Q: A tryptophan sits among the helices of this site, with methionines and phenylalanines nearby. The protein is a MarR family DNA-binding transcriptional regulator from Desmospora.

Target: MLSNTKPNPYIEKMDHISTEMIRLLNKRNEEELPFKPTSAKFILLHTLFKKGRCMVNDLSTKTNLTSGATTLALNRLEKDGIVQRTRDSHDRRVVWVELSEHGSALVQQLLLRRQQAWEKMLQALSEQEQEIFIQLMEKIHDEMKRSNDSASFLD

Starting minibinder: MKKLIILFVQAFNAVTKGDGDEAEDTFRRFRRHVREHYPDNEALRDLEDFDIDGLDVNDPDDNQDLLALLARAIVQQAIDEAAAQ

A model of the two together, with the target as the first chain:
């Protein structure tokens, strides 16, 4: 091994694709794959980690979560000390959300665990198996993107 | 095939978040889908034999075993479909 800073190039692509698939699935098709509350927490935390402080109103849009799902997840995350909400000093109808210091550390640990899980799963597959799996992931991701762009359900 | 990929992504997220209940539920849905739609997939035997009740989502080796099993079933189905063309 040369170093742990030269990861398999498929890991970043696969993690990006898997995260996008979760976001696209937030436009629920309840007959096929109903939305799960734990996916709401992940997408909210990932969004706050990437974008920093966000308005509560913007989070539903950025995550494709309903307003109710967003509120429920934020209430739990704040109770656990992972996020903090503050009212805007100029417009008290605006509420800001950001990761706490504790929350930021937990998200960083989550992202590292995801990278390690991809690495270990790929190590368990042959090179041919990795190539087949990655190509299939890309194909399904493209199909899901096209369906959502047409404002239709996933086909 | 799309449902298997989506279920894999759900299982991956569950184990990396440490949610054993979600991981177990997702595995059972994956196994059921293979059983119902892809009964000739050679990986079905391994799916039926896997001890999902023994999964420890805090053990990276257990998570590796689960995720690799699901990925191999997906790869096997892709191979089977290519051979049928």
């Amino acid at each position: 091994m040369l170093s742990n800073t030269k990861p398999n190039p498929y890991i970043e692509k696969m993690d990006h694709i898997s995260t996008e698939m979760i976001r696209l699935l937030n436009k629920r098709n309840e007959e096929e794959l109903p939305f799960k509350p734990t996916s709401a927490k992940f997408i909210l935390l990932h969004t706050l980690f990437k974008k920093g402080r966000c308005m509560v109103n913007d989070l539903s849009t950025k995550t494709n979560l309903t307003s109710g799902a967003t509120t429920l997840a934020l209430n739990r995350l704040e109770k656990d000390g992972i996020v903090q909400r503050t009212r805007d000093s100029h417009d008290r109808r605006v509420v800001w959300v950001e990761l706490s210091e504790h929350g930021s550390a937990l998200v960083q640990q989550l992202l590292l665990r995801r990278q390690q899980a991809w690495e270990k799963m790929l190590q368990a597959l042959s090179e041919q198996e990795q190539e087949i799996f990655i190509q299939l992931m890309e194909k399904i991701h493209d199909e899901m993107k096209r369906s959502n762009d047409s404002a239709s359900f996933l086909d | 095939m799309k449902k298997l990929i989506i279920l894999f992504v759900q299982a991956f997220n569950a184990v990396t978040k440490g949610d054993g209940d979600e991981a177990e539920d997702t595995f059972r849905r994956f196994r059921r889908h293979v059983r119902e739609h892809y009964p000739d997939n050679e990986a079905l035997r391994d799916l039926e034999d896997f001890d999902i009740d023994g999964l420890d989502v805090n053990d990276p080796d257990d998570n590796q075993d689960l995720l690799a099993l699901l990925a191999r079933a997906i790869v096997q189905q892709a191979i089977d479909e290519a051979a049928a063309q």

How do they meet?

A: Binder helices 1 and 4 cover a largely hydrophobic surface around the target's Trp118, with helix 2 at the edge. Every structure and binding outcome here is a computer prediction, not a measurement. Each round is compared with the parent sequence, the best design so far.

Q: How does p.Lys3Pro with p.Ala68Ser look for binding?

A: Poor; predicted binding deteriorates sharply, leaving no reliable pose. Lys3 makes no steady target contact, and Ala68 in helix 4 only grazes the target's Met121, Ala124 and Leu125. Proline may disturb helix 1, or serine may dislike its nonpolar surroundings.

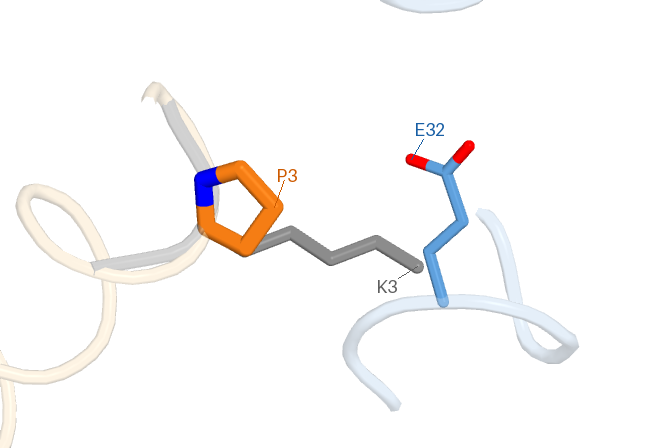
The p.Lys3Pro variant overlaid on the parent pose near Glu32, with the old side chain gray, the new orange and target residues blue. Here and below, any dashes link polar atoms that lie close in one sampled model; the text goes by what most predictions agree on, which may be fewer bonds.

Q: Is p.Gln64Ala expected to keep, gain or lose binding?

A: Likely to gain, so it enters the parent sequence. In helix 4, alanine still touches the target's Lys120 but gives up glutamine's hydrogen bond to that backbone and its contact with Ala124. Binder Arg72 gains target Leu125, while binder Ile5 loses Leu136. Perhaps the smaller side chain lets the helix settle better.

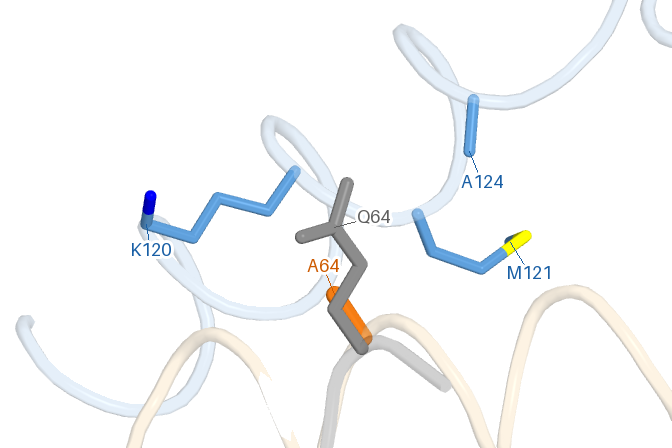
The p.Gln64Ala substitution beside target Lys120, Met121 and Ala124.

Q: What verdict would you give p.Asn63His with p.Arg72Met?

A: Unfavourable; computed binding falls steeply, and the placement becomes uncertain. Both lie in helix 4. Asn63 only brushes the target's Arg113, whereas Arg72 hydrogen-bonds to the backbone of Ala124. Methionine cannot replace that bond, though histidine may share the blame.

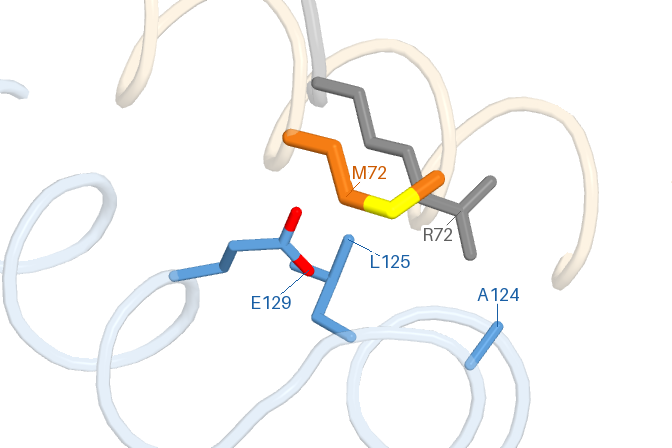
The p.Arg72Met variant overlaid on the parent pose near target Ala124, Leu125 and Glu129.

Q: Does p.Asp61Trp compromise recognition of the target?

A: Yes, severely in the prediction, with no dependable pose. Asp61 in helix 4 forms a salt bridge with the target's Lys120. Tryptophan removes the charge and adds a large ring, which may not fit there.

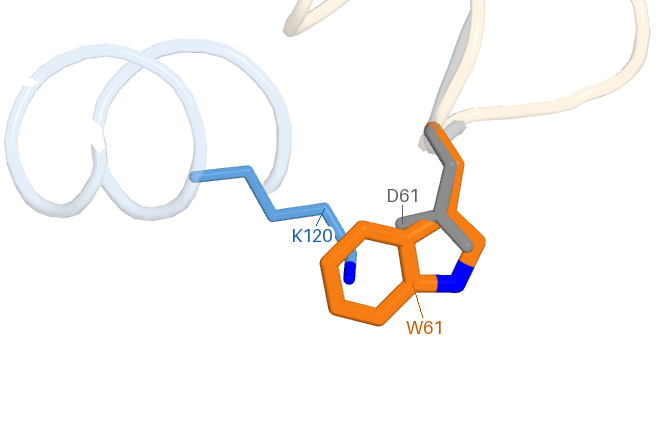
The p.Asp61Trp variant overlaid on the parent pose by target Lys120.

Q: How does p.Phe8Asp look?

A: Poor; modelled binding is far worse, and no convincing complex forms. Phe8 in helix 1 nestles against the target's Trp118, Met121 and Phe133. Aspartate would remove that packing and put a charge in a greasy pocket, probably at a high cost.

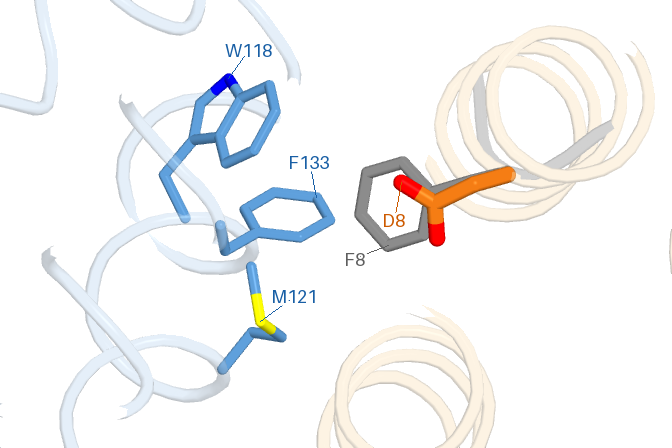
The p.Phe8Asp variant overlaid on the parent pose among target Trp118, Met121 and Phe133.

Q: Should p.Arg29Met keep, gain or lose binding?

A: It is predicted to keep it, and the parent stays. Arg29 in helix 2 rests on the target's Pro34, while methionine touches neighbouring Phe35 instead. One peripheral loop contact seems as good as the other.

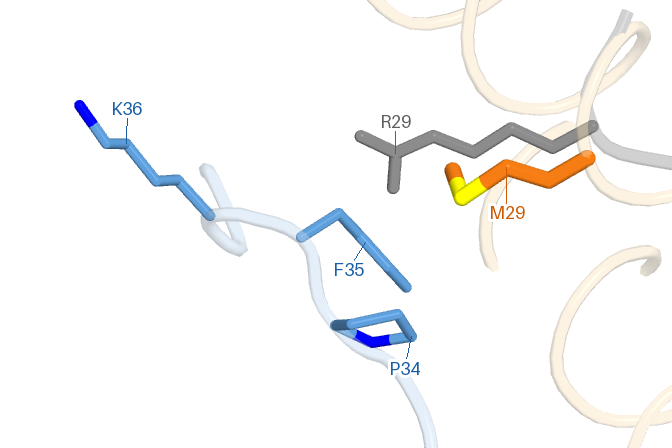
The p.Arg29Met substitution beside target Pro34, Phe35 and Lys36.

Q: What is your verdict on p.Gln10Phe with p.Lys17Phe?

A: Favourable; predicted binding goes up, and both join the parent sequence. In helix 1, Gln10 touches the target's Phe35, whereas Phe10 lies against Leu25, Leu33 and Lys36. Phe17 trades lysine's hydrogen bond to target Thr38 for packing against Thr38, Lys41, Phe42 and Leu110. Binder Asn13 also gains Phe42 and a bond to the Thr38 backbone, and binder Asp19 reaches Thr38. Covering more nonpolar surface plausibly helps, though neither ring can be credited alone.

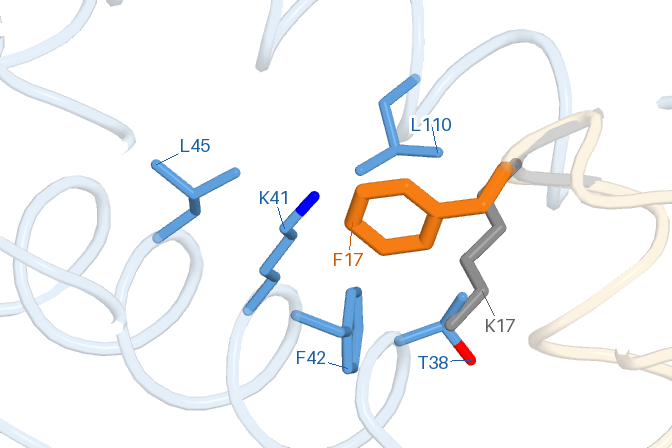
The p.Lys17Phe substitution among target Thr38, Lys41, Phe42, Leu45 and Leu110.

Q: Do p.Phe12His and p.Phe17Met compromise recognition?

A: No, computed recognition is about the same, so the parent stands. On helix 1, His12 retains phenylalanine's packing with the target's Arg114 and Trp118 and loses Ala117, but hydrogen-bonds to Trp118 and the Arg114 backbone. Met17 keeps the partners of Phe17, suggesting that this patch accepts nonpolar bulk without a ring.

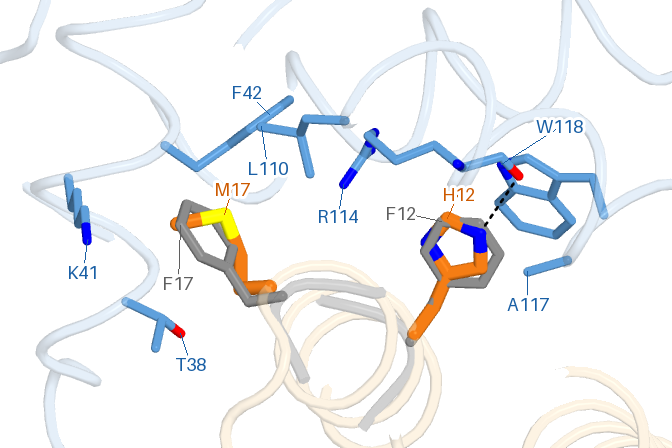
The p.Phe12His and p.Phe17Met substitutions with target Thr38, Phe42, Leu110, Arg114 and Trp118.

Q: How do p.Lys2Tyr and p.Phe10Tyr look?

A: Unremarkable, with predicted binding essentially unchanged and neither adopted. Early in helix 1, Tyr2 keeps lysine's contact with the target's Ile140, adding Leu33, Met144 and a hydrogen bond to Glu30. Tyr10 packs as Phe10 does. Extra contacts evidently need not bring a gain.

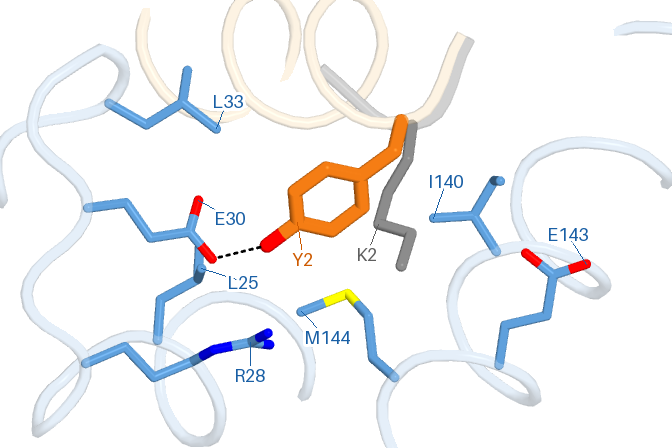
The p.Lys2Tyr substitution near target Glu30, Leu33, Ile140 and Met144.

Q: Is p.Arg29Val likely to keep, gain or lose binding?

A: It is expected to keep it, without displacing the parent. Valine loses arginine's contact with target Pro34, but also removes a positive charge near Lys36, whose salt bridge with binder Asp25 disappears. Together with the methionine result, this suggests that position 29 contributes little.

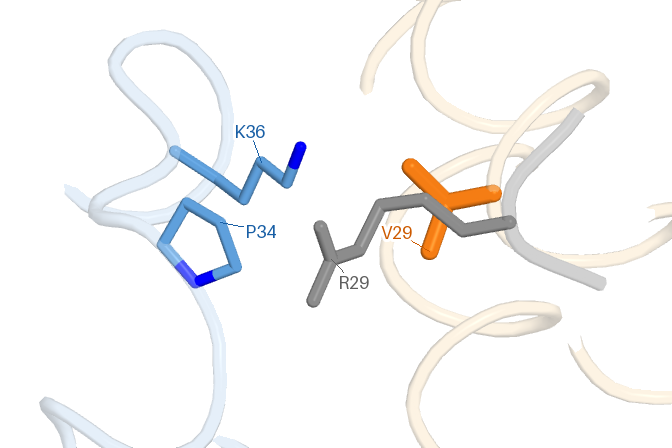
The p.Arg29Val substitution near target Pro34 and Lys36.

Q: What verdict does p.Val75Glu get?

A: Unfavourable; modelled binding drops heavily, with no trustworthy pose. Val75 in helix 4 sits against the target's Glu129, Ile132 and Phe133. Glutamate would bring a negative charge against hydrophobic side chains and close to another acid, a likely double penalty.

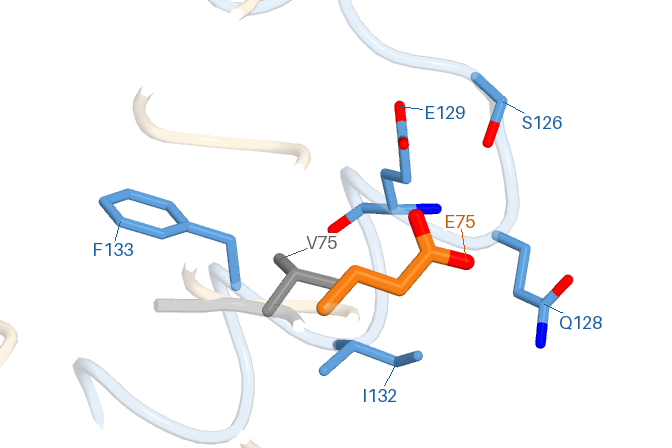
The p.Val75Glu variant overlaid on the parent pose near target Glu129, Ile132 and Phe133.

Q: Does p.Arg72Lys compromise recognition?

A: No, predicted recognition is unaffected, and arginine stays. Lysine preserves both the hydrogen bond to the target's Ala124 backbone and the packing on Leu125. A long side chain ending in a donor appears sufficient.

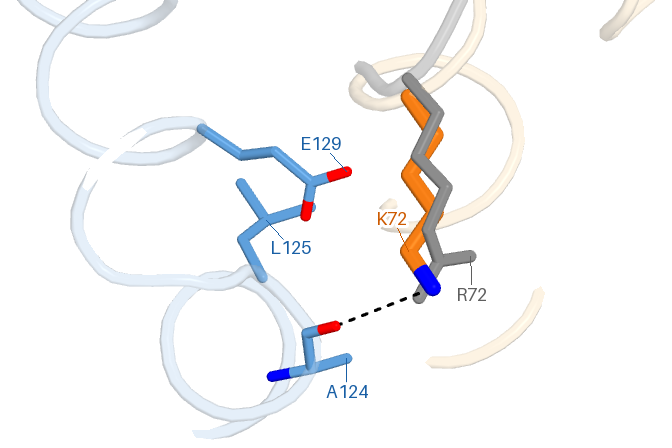
The p.Arg72Lys substitution beside target Ala124, Leu125 and Glu129.

Q: How does p.Ile74Val look for binding?

A: Unremarkable; computed binding holds level, so the parent is retained. Valine still reaches the target's Phe133 from helix 4, so isoleucine's extra carbon seems dispensable.

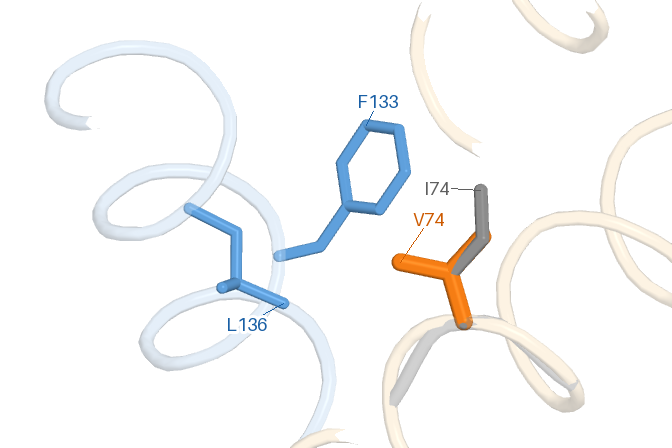
The p.Ile74Val substitution near target Phe133 and Leu136.

Q: Would p.Lys2Arg with p.Pro60Arg keep, gain or lose binding?

A: The pair is predicted to keep it, and is not carried forward. Arg2 still touches the target's Ile140 but approaches the like-charged Arg28. At the start of helix 4, Arg60 retains proline's contact with target Lys120 and adds a hydrogen bond to Gln116. These effects may cancel, or both may be small.

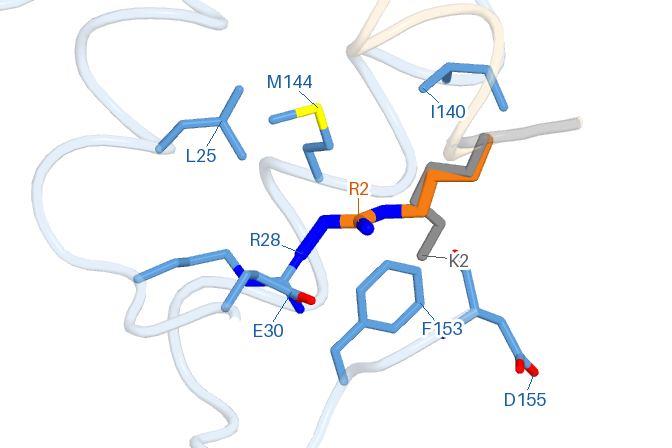
The p.Lys2Arg substitution near target Arg28, Glu30 and Ile140.

Q: Your verdict on p.Thr16Trp with p.Leu67Phe?

A: Unfavourable; predicted binding goes down a long way. Trp16 still touches the target's Arg114 but loses the backbone hydrogen bond that Thr16 makes with Arg113. Phe67 in helix 4 meets target Met121, as leucine does. Further along helix 1, binder Ile5 loses Met21, and Lys3 and Ile6 lose Leu33. The added bulk may unseat that helix, but either substitution could be responsible.

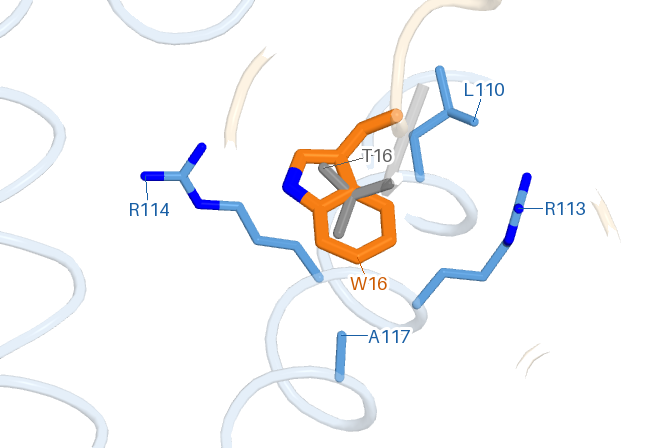
The p.Thr16Trp substitution beside target Leu110, Arg113, Arg114 and Ala117.

Q: Does p.Asp61Ala compromise recognition?

A: No, modelled recognition holds, and the parent is unchanged. Alanine gives up the salt bridge to the target's Lys120 and makes no steady contact. The bridge therefore looks optional, which points to bulk as the earlier problem with tryptophan.

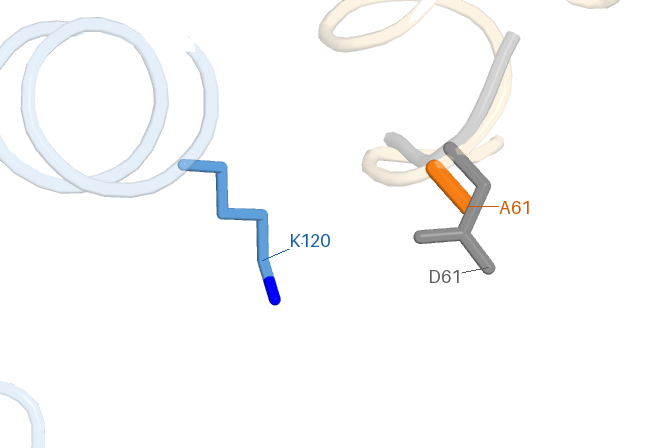
The p.Asp61Ala substitution near target Lys120.

Q: How do p.Glu22Ser and p.Ile74Met look?

A: Poor; predicted binding deteriorates greatly, and the binder shifts. Glu22 in helix 2 packs against the target's Lys36 and Thr38 and hydrogen-bonds to the side chain and backbone of Thr38, while serine only skims Ser39. Met74 leaves target Phe133 and grazes Met14. Binder Asn13 and Thr16 lose their bonds to Thr38 and Arg113, respectively. Glu22 may hold this edge in place, but the two effects cannot be separated.

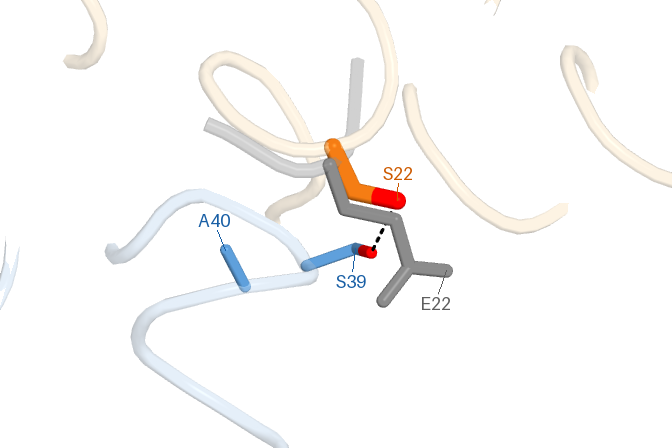
The p.Glu22Ser substitution near target Ser39 and Ala40, with the parent binder overlaid on the new pose.

Q: Which design comes out best?

A: The one carrying p.Gln10Phe, p.Lys17Phe and p.Gln64Ala. Its predicted binding is far better than the starting design's, and its modelled interface is confident.

Final sequence: MKKLIILFVFAFNAVTFGDGDEAEDTFRRFRRHVREHYPDNEALRDLEDFDIDGLDVNDPDDNADLLALLARAIVQQAIDEAAAQ

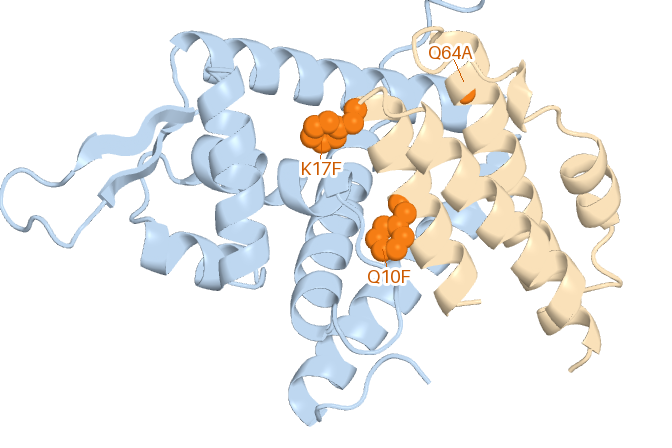
The final complex, with the target pale blue, the binder pale orange and the side chains changed from the start as orange spheres.

Q: What does this target want from a binder?

A: The predictions favour a broad hydrophobic face. Binder Phe8 fills the pocket at the target's Trp118, Met121 and Phe133, and Val75 covers Ile132 and Phe133, supported by Ile5, Val9, Leu67 and isoleucine or valine at 74. They also favour the combination of an aromatic at binder position 10, facing target Leu25 and Leu33, and a large nonpolar residue at 17, facing Phe42 and Leu110. A ring at 12 lies against target Trp118, and small alanine suits 64.

Around that face, they support keeping arginine or lysine at 72 for the target's Ala124 backbone, along with binder Asn13, Thr16 and Glu22, though none of those three is tested alone. Binder positions 2, 29 and 60 appear tolerant. Avoid acids at 8 and 75 and tryptophan at 61, and be wary of proline in helix 1 or of enlarging 16 and 67 together.